The surface this binder covered was a largely helical face of an Hpt domain-containing protein from Hyphomicrobiales, where arginines lay among hydrophobic side chains. The binder was a nanobody, numbered here sequentially along its chain. All the structures and changes in binding came from computation, and none from measurement.

The target sequence: MSGPTSGSIHNRFRKRCRREHDWIDELINRNEPLSSDEEAELILRVHSLAGAGGTFGYPEISERALRTEQVMRETSCTGPESREAVEALLQALEAAAEE

The starting nanobody: QVQLVESGGGLVQAGGSLRLSCAASGLTVIPLAMGWFRQAPGKEREFVAAINFLGNTKYADSVKGRFTISRDNSKNTQYLQMNSLKPEDTAVYYCAADLFGDDAKESEYLYWGQGTQVTVSS

This is the structural model for those sequences.
């Protein structure tokens, strides 16, 4: 029969953006270091968003996720450059979630 | 176009093993969830196993300890190792993938393969 509708896909991507936004925001704003498992999960989620943004018509999400992943791998997940990149990514995720 | 292609099905004697593979093509993103479902003749499709992009797994009670799901993100492929097979495992096995949920329910999976027959003779 039929696959998912265009509206269903869009709604599911918006829901994913909200979930990812909230998870990342909570993680970066707590007053504790990240475990190595948490760092790996963060990088995996950011990497996944980089691919998904462009696929679903949100190039800002892909661009900011790619930058975030690059900075995290080159420096650290919670350093000042990474925090700046994460904040930009969070803004794009929030914008997509609220459409 | 996204396509999921199952392979590895066939006929096996009870107590035997099979390894199913599901290769995804046309995906530009890593699926957040991949899974296997099965449907025996005259029965509703049922959950078998799932694995998310972090490697966390879930199994139906009927297969725990006998089946193992794994994935290779570099190949966009998932595997189902089926050991100690029983006649009641006979079914068409379907590969499924979802892009949005990392703990997706059956109704949320976006992409489905056409199925591969597994027949376990007594």
């Amino acid at each position: 029969m039929s696959g998912p509708t265009s509206g269903s896909i869009h709604n599911r991507f918006r829901k994913r953006c909200r979930r990812e936004h909230d998870w990342i925001d909570e993680l970066i704003n707590r007053n504790e270091p990240l475990s190595s498992d948490e760092e790996a999960e963060l990088i995996l989620r950011v990497h996944s968003l980089a691919g998904a943004g462009g696929t679903f018509g949100y190039p800002e999400i892909s661009e900011r996720a790619l930058r975030t992943e690059q900075v995290m791998r080159e420096t650290s997940c919670t350093g000042p450059e990474s925090r700046e990149a994460v904040e930009a990514l969070l803004q794009a995720l929030e914008a997509a979630a609220e459409e | 176009q996204v396509q999921l292609v199952e392979s590895g099905g066939g006929l096996v004697q009870a107590g035997g093993s099979l390894r199913l593979s599901c290769a995804a093509s046309g995906l530009t993103v890593i699926p957040l969830a991949m899974g296997w479902f099965r449907q025996a003749p005259g029965k509703e499709r049922e959950f078998v196993a799932a694995i998310n992009f972090l490697g966390n797994t879930k199994y139906a009670d009927s297969v725990k300890g006998r089946f193992t799901i794994s994935r290779d993100n570099s190949k966009n492929t998932q595997y189902l190792q089926m050991n100690s097979l029983k006649p009641e495992d006979t079914a068409v096995y379907y590969c499924a993938a979802d892009l949005f949920g990392d703990d997706a329910k059956e109704s949320e999976y976006l992409y489905w393969g056409q199925g591969t027959q597994v027949t376990v003779s007594s």

At the outset, the binder's CDR1 met the target's R16, G51, A52 and T55, while its CDR2 lay against E41, L44 and R45. Its CDR3 covered the target's I9, F13 and F56 and the nearby arginines. Each design was built on the best one so far, the incumbent, and compared with it.

We began in CDR3 with D102E, whose predicted effect on binding was strongly favorable. The binder's aspartate had only grazed the target's R19 and R45, whereas glutamate formed salt bridges with them. One extra methylene apparently brought the charge within reach, outweighing its closeness to the target's like-charged E20. This design became the incumbent.

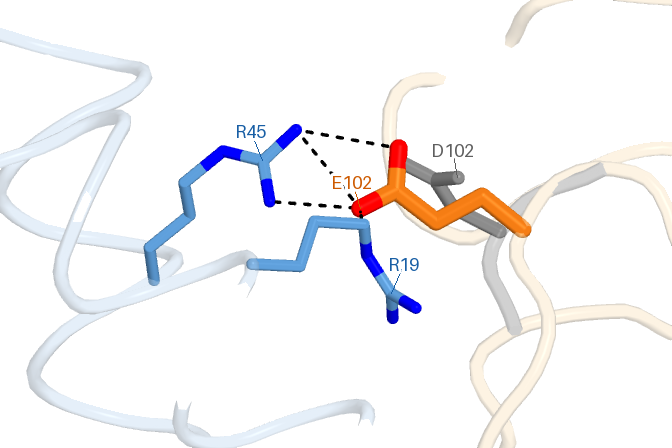
D102E is shown with the target's R19 and R45, with the old side chain gray, the new one orange and target residues blue, as in every close-up. Here and below, any dashes link polar atoms that lie close in one sampled model; some don't hold up in repeat predictions, and the text doesn't count them.

Given L110T, further along CDR3, the nanobody was expected to roughly equal the incumbent. Threonine rested on the target's P4 as leucine had, although the backbone hydrogen bond between the binder's L99 and the target's R16 disappeared. With nothing gained, L110 stayed.

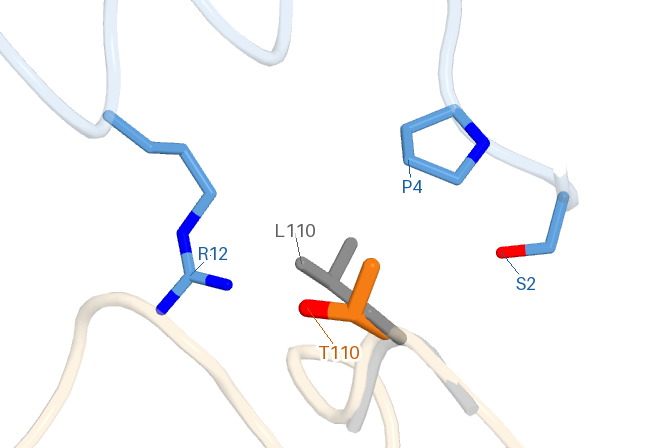
L110T is shown with the target's S2, P4 and R12.

With L32Y in CDR1, the model said the binder would likely bind far worse. Leucine had packed against the target's R16, but the tyrosine design could not be placed reliably on the target. There were no new contacts to inspect, so crowding by the larger ring was only a guess.

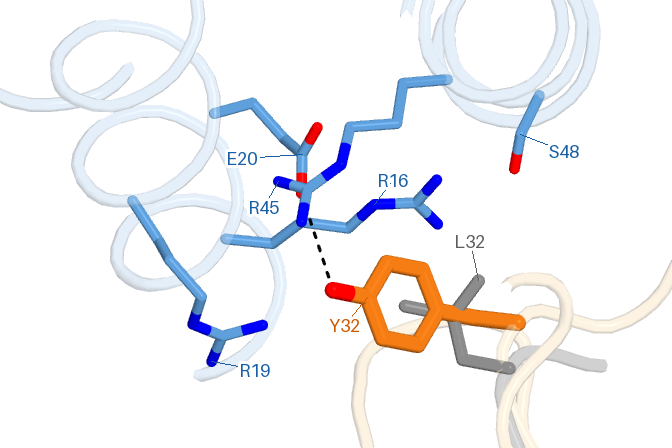
L32Y is shown with the target's R16, R19, E20, R45 and S48.

The design combining L54Y in CDR2 with E102Y showed greatly reduced predicted binding. The binder's L54 had lain against the target's E41 and L44, and its E102 had paired with R19 and R45. No trustworthy pose emerged. Losing the carboxylate was a plausible cause, but the two edits could not be separated.

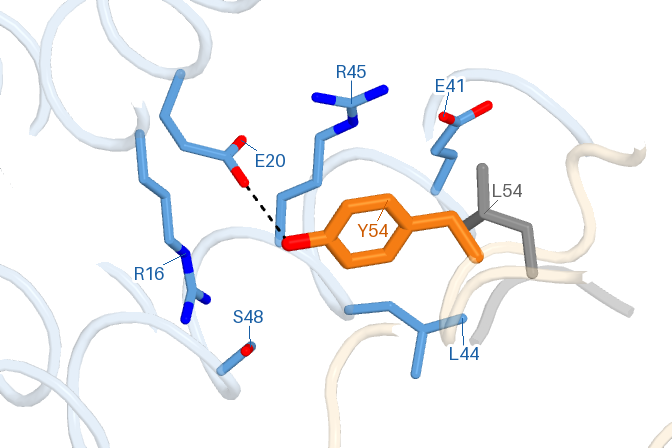
L54Y is shown with the target's R16, E20, E41, L44, R45 and S48.

F100Y and G101Y, placed together in CDR3, shifted computed binding sharply for the worse. Y100 kept phenylalanine's contacts with the target's R12, F13, F56 and R19 but lost I9. Y101 merely brushed the target's R19, where glycine had brushed R12, and the binder's E102 lost its salt bridge to R19. The added bulk may have disturbed the loop, though neither edit could be blamed alone.

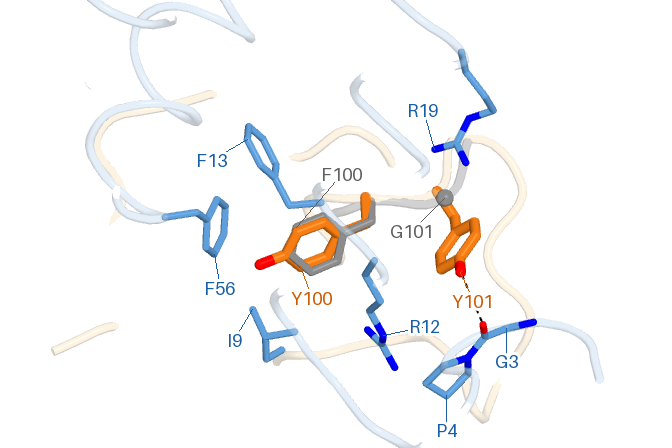
F100Y and G101Y are shown with the target's G3, P4, I9, R12, F13, R19 and F56.

The modelled effect of V29A with A33T, both in CDR1, was favorable. The binder's V29 had been touching the target's A52 and T55, and alanine kept only A52. Position 33 made no lasting contact before or after, while the binder's E102 gained packing against the target's R19. Perhaps the nanobody settled a little differently, but we could not tell which edit helped. Both entered the incumbent.

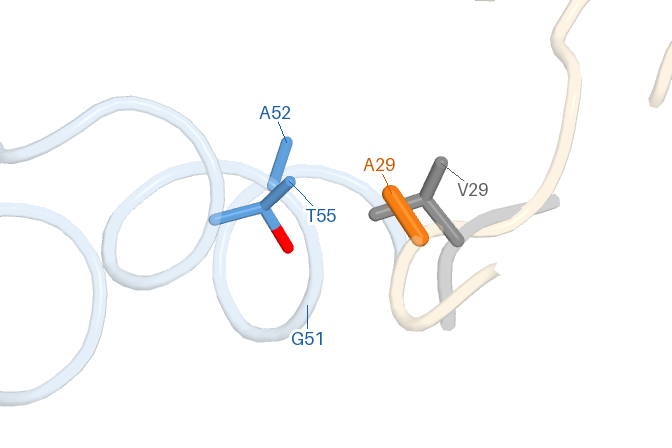
V29A is shown with the target's G51, A52 and T55.

Given L99I in CDR3, the design was expected to fall short of the incumbent. Isoleucine preserved both the packing on the target's F56 and the backbone hydrogen bond with R16, so the contacts did not explain the loss. Branching closer to the backbone may have suited the loop less well.

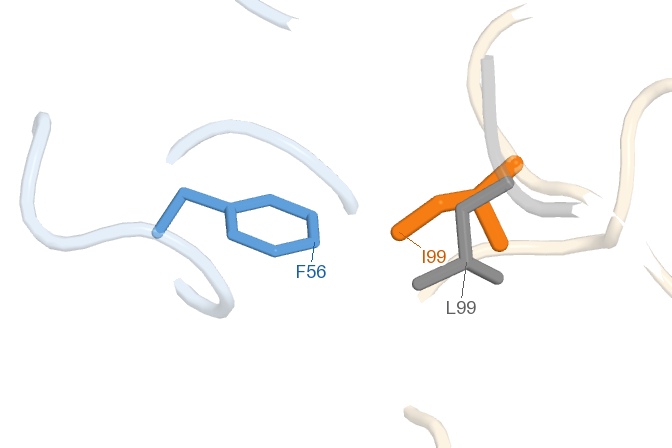
L99I is shown with the target's F56.

With F100M, the prediction was that the nanobody would bind about as well as before. Methionine reproduced phenylalanine's packing on the target's I9, R12, F13 and F56, along with the backbone hydrogen bond to R19. Elsewhere, the binder's A29 picked up the target's G51, and its E108 packed on R12. The patch seemed not to need an aromatic ring, but the incumbent stood.

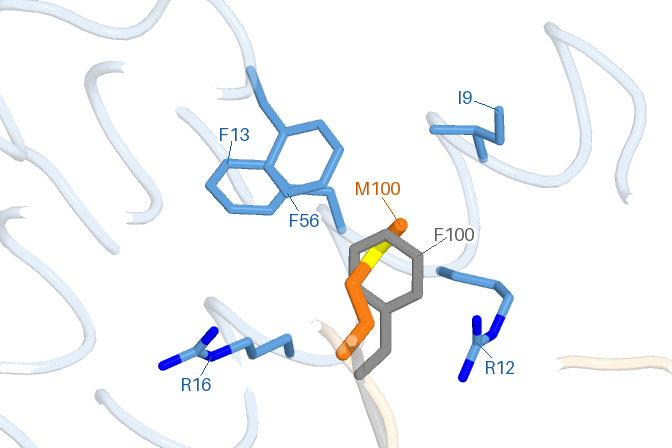
F100M is shown with the target's I9, R12, F13, R16 and F56.

The design carrying L32I and E102D showed much weaker computed binding. It altered the binder's leucine on the target's R16 and shortened the acid that reached R19 and R45, and no dependable pose was found. Since E102D undid an earlier large gain, it might have accounted for the loss, leaving the effect of isoleucine unknown.

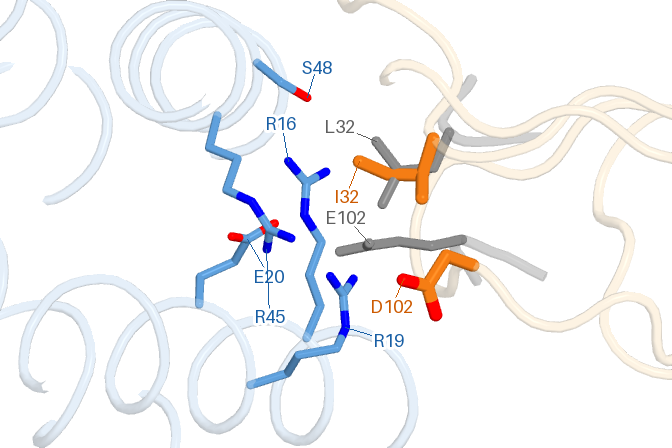
L32I and E102D are shown with the target's R16, R19, E20, R45 and S48.

F100S, when placed in the incumbent, moved predicted binding steeply downward. The model could no longer position the binder with confidence. A small, polar serine presumably could not cover the target's I9, F13 and F56 as phenylalanine and methionine had.

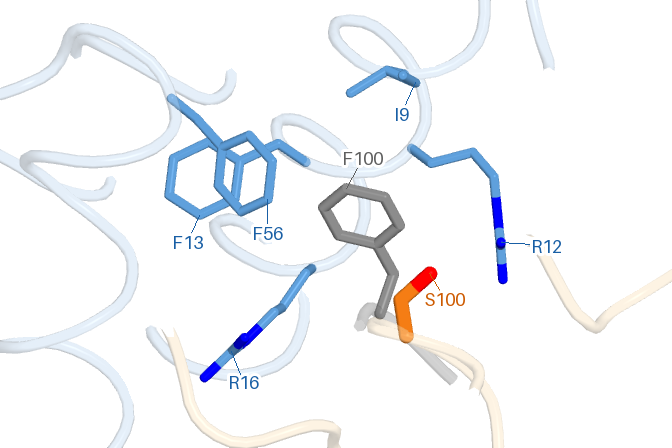
F100S, laid onto the earlier design's pose, is shown with the target's I9, R12, F13, R16 and F56.

The computed effect of L54D with E102Y was severely detrimental, and the pose was again uncertain. Aspartate put a negative charge where the binder's leucine had met the target's E41 and L44, while tyrosine removed the charge that had paired with R19 and R45. Either could have been costly.

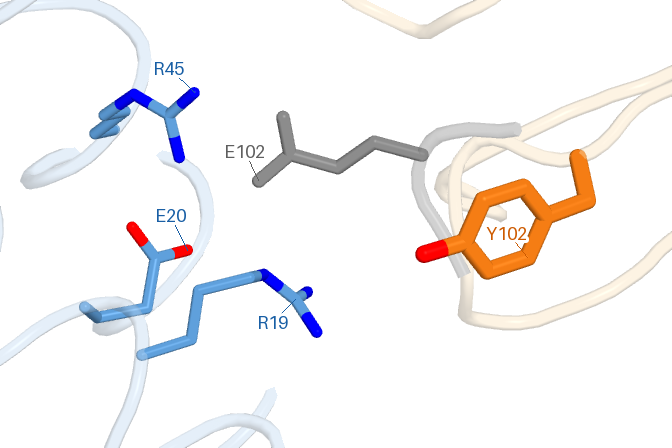
E102Y, with the variant laid onto the earlier design's pose, is shown with the target's R19, E20 and R45.

Given L110V, the nanobody was expected to bind less well than the incumbent. Valine left the target's P4 and made only glancing contact with R12. Threonine, of similar size, had kept P4 and held level in an earlier incumbent, so the lost contact seemed a better explanation than size alone.

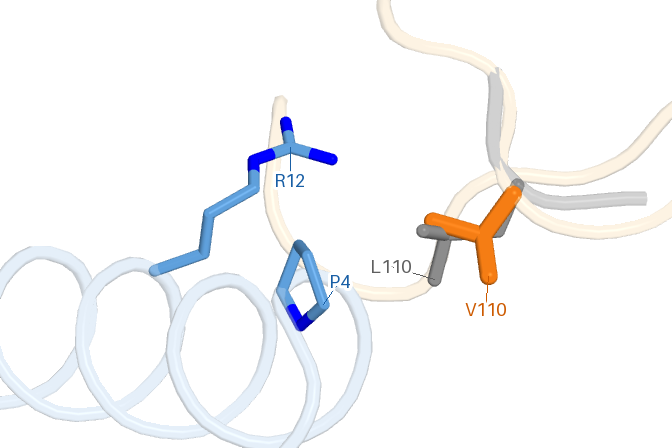
L110V is shown with the target's P4 and R12.

With D98S in CDR3, the model suggested that binding would be far worse. Aspartate had formed a salt bridge with the target's R12, and serine made no stable contact at all. The binder's E108 also lost its backbone hydrogen bond with R12, and its E102 stopped packing on R19. The acid probably held R12 in place for the rest of the loop.

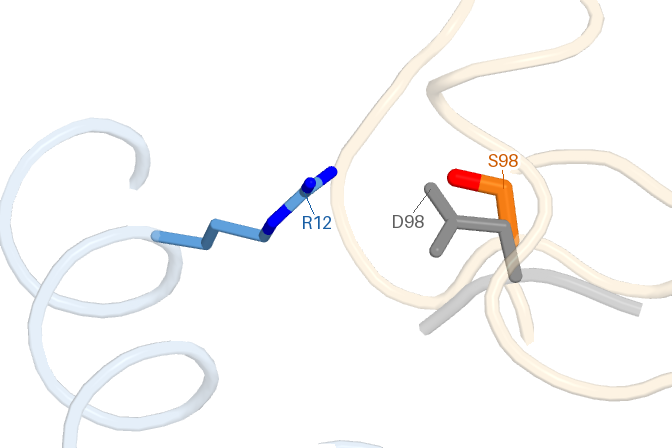
D98S is shown with the target's R12.

The L32A design showed heavily reduced binding in the prediction. Alanine no longer reached the target's R16, and the losses spread: the binder's A29 left the target's A52, and its E102 lost both packing and salt bridge with R19. Together with the tyrosine result, this suggested that position 32 needed a side chain of about leucine's size.

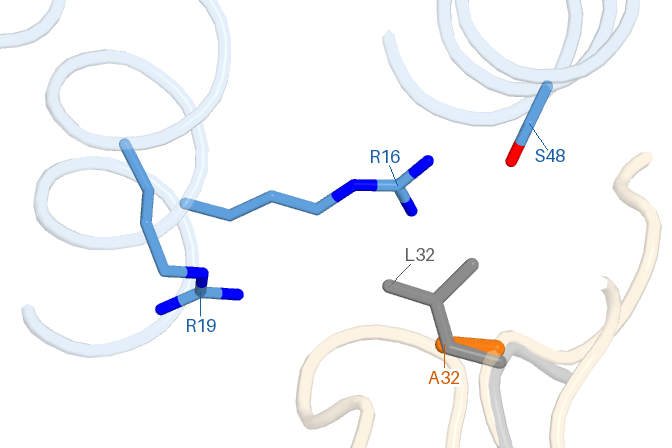
L32A is shown with the target's R16, R19 and S48.

L99A and L110I, introduced together, shifted modelled binding very unfavorably. These leucines of the binder had covered the target's F56 and P4, respectively, and without them no credible pose was obtained. Trimming position 99 may have uncovered F56, but both positions had already proved sensitive, so the cause remained open.

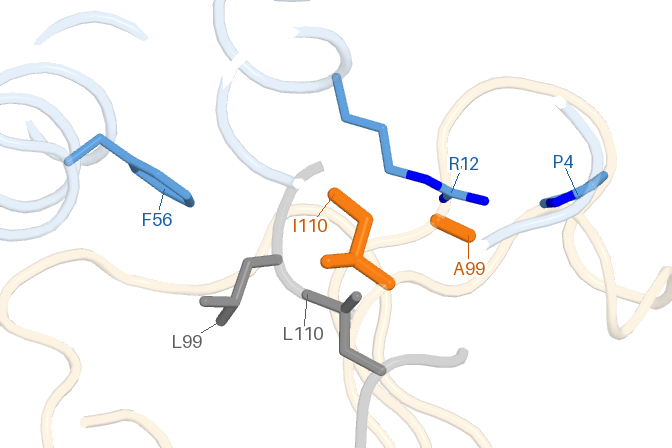
L110I and L99A are shown with the target's P4, R12 and F56.

The predicted effect of L54R with E102Y was strongly detrimental. Arginine might in principle have paired with the target's E41, but no reliable pose appeared. Every edit at the binder's position 54 had come with E102Y, which removed the salt bridges to the target's R19 and R45. That shared edit was the simplest suspect, though it was never tested alone.

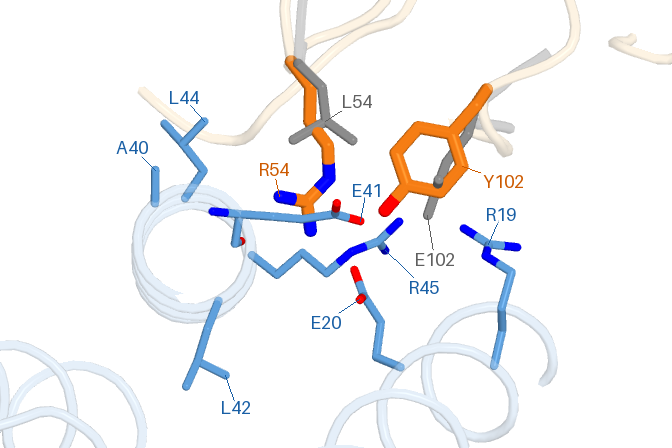
E102Y and L54R, laid onto the earlier design's pose, are shown with the target's R19, E20, A40, E41, L42, L44 and R45.

Given F100L, the design was expected to surpass the incumbent. Leucine kept the packing on the target's R12, F13 and F56 and the backbone hydrogen bond to R19. It gave up the target's I9, which the binder's L110 now touched instead. The binder's E108 gained packing on R12, its A29 moved from A52 to G51, and its E102 lost packing on R19. A more compact hydrophobic side chain may have let CDR3 sit better, and this became the incumbent.

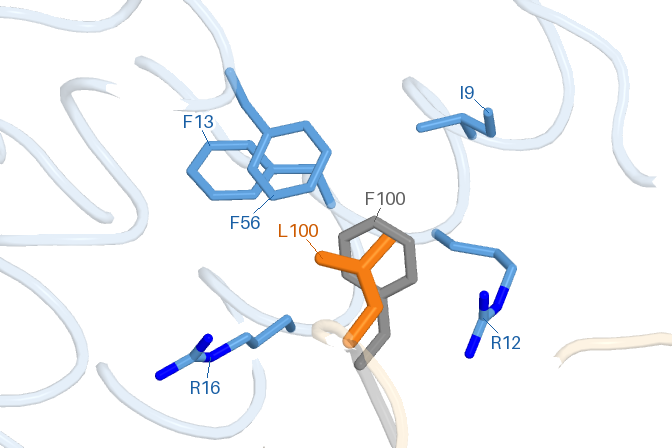
F100L is shown with the target's I9, R12, F13, R16 and F56.

With G101F, the computation indicated much poorer binding. Phenylalanine packed against the target's R12, which glycine had scarcely touched, but the binder's E108 lost its own packing there. As with the design containing G101Y, the result suggested that the loop needed glycine's small size or backbone freedom more than an added contact.

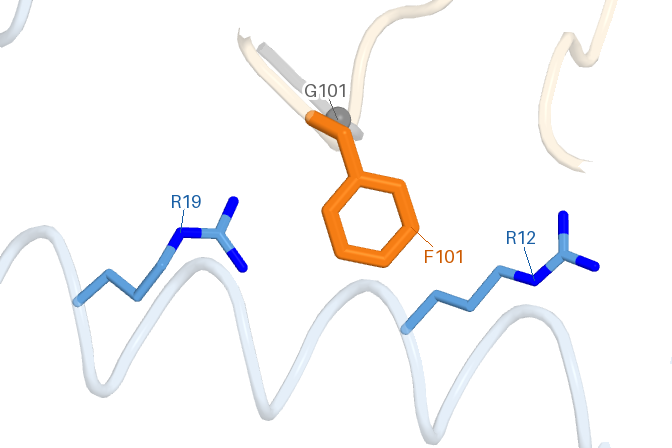
G101F is shown with the target's R12 and R19.

The best design overall therefore carried V29A, A33T, F100L and D102E. It was predicted to bind far better than the starting nanobody, with a confidently modelled interface.

Its sequence: QVQLVESGGGLVQAGGSLRLSCAASGLTAIPLTMGWFRQAPGKEREFVAAINFLGNTKYADSVKGRFTISRDNSKNTQYLQMNSLKPEDTAVYYCAADLLGEDAKESEYLYWGQGTQVTVSS

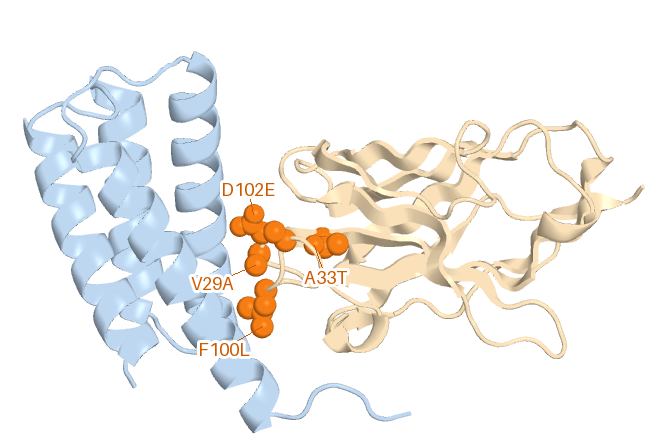
The whole final complex is shown with the target pale blue, the binder pale orange and the side chains that differ from the start as orange spheres.

So what did this target want? The predictions favored acids that could reach its arginines: the binder's D98 for R12, and glutamate rather than aspartate at 102 for R19 and R45. Between those acids they favored leucine at 99 against the target's F56, a sizeable hydrophobic residue at 100 over F13 and F56, with leucine the best tried, and glycine at 101. They also favored leucine at the binder's position 32 against the target's R16, and a residue at 110 that stayed on P4.

Alanine at the binder's 29 and threonine at 33 were favored only as a pair. Its T28, I30, F53, L54 and E108 also met the target, but their preferences were never isolated. What the predictions argued against was removing either key acid, putting a small polar residue at 100, making 32 much larger or smaller, and placing an aromatic ring at 101.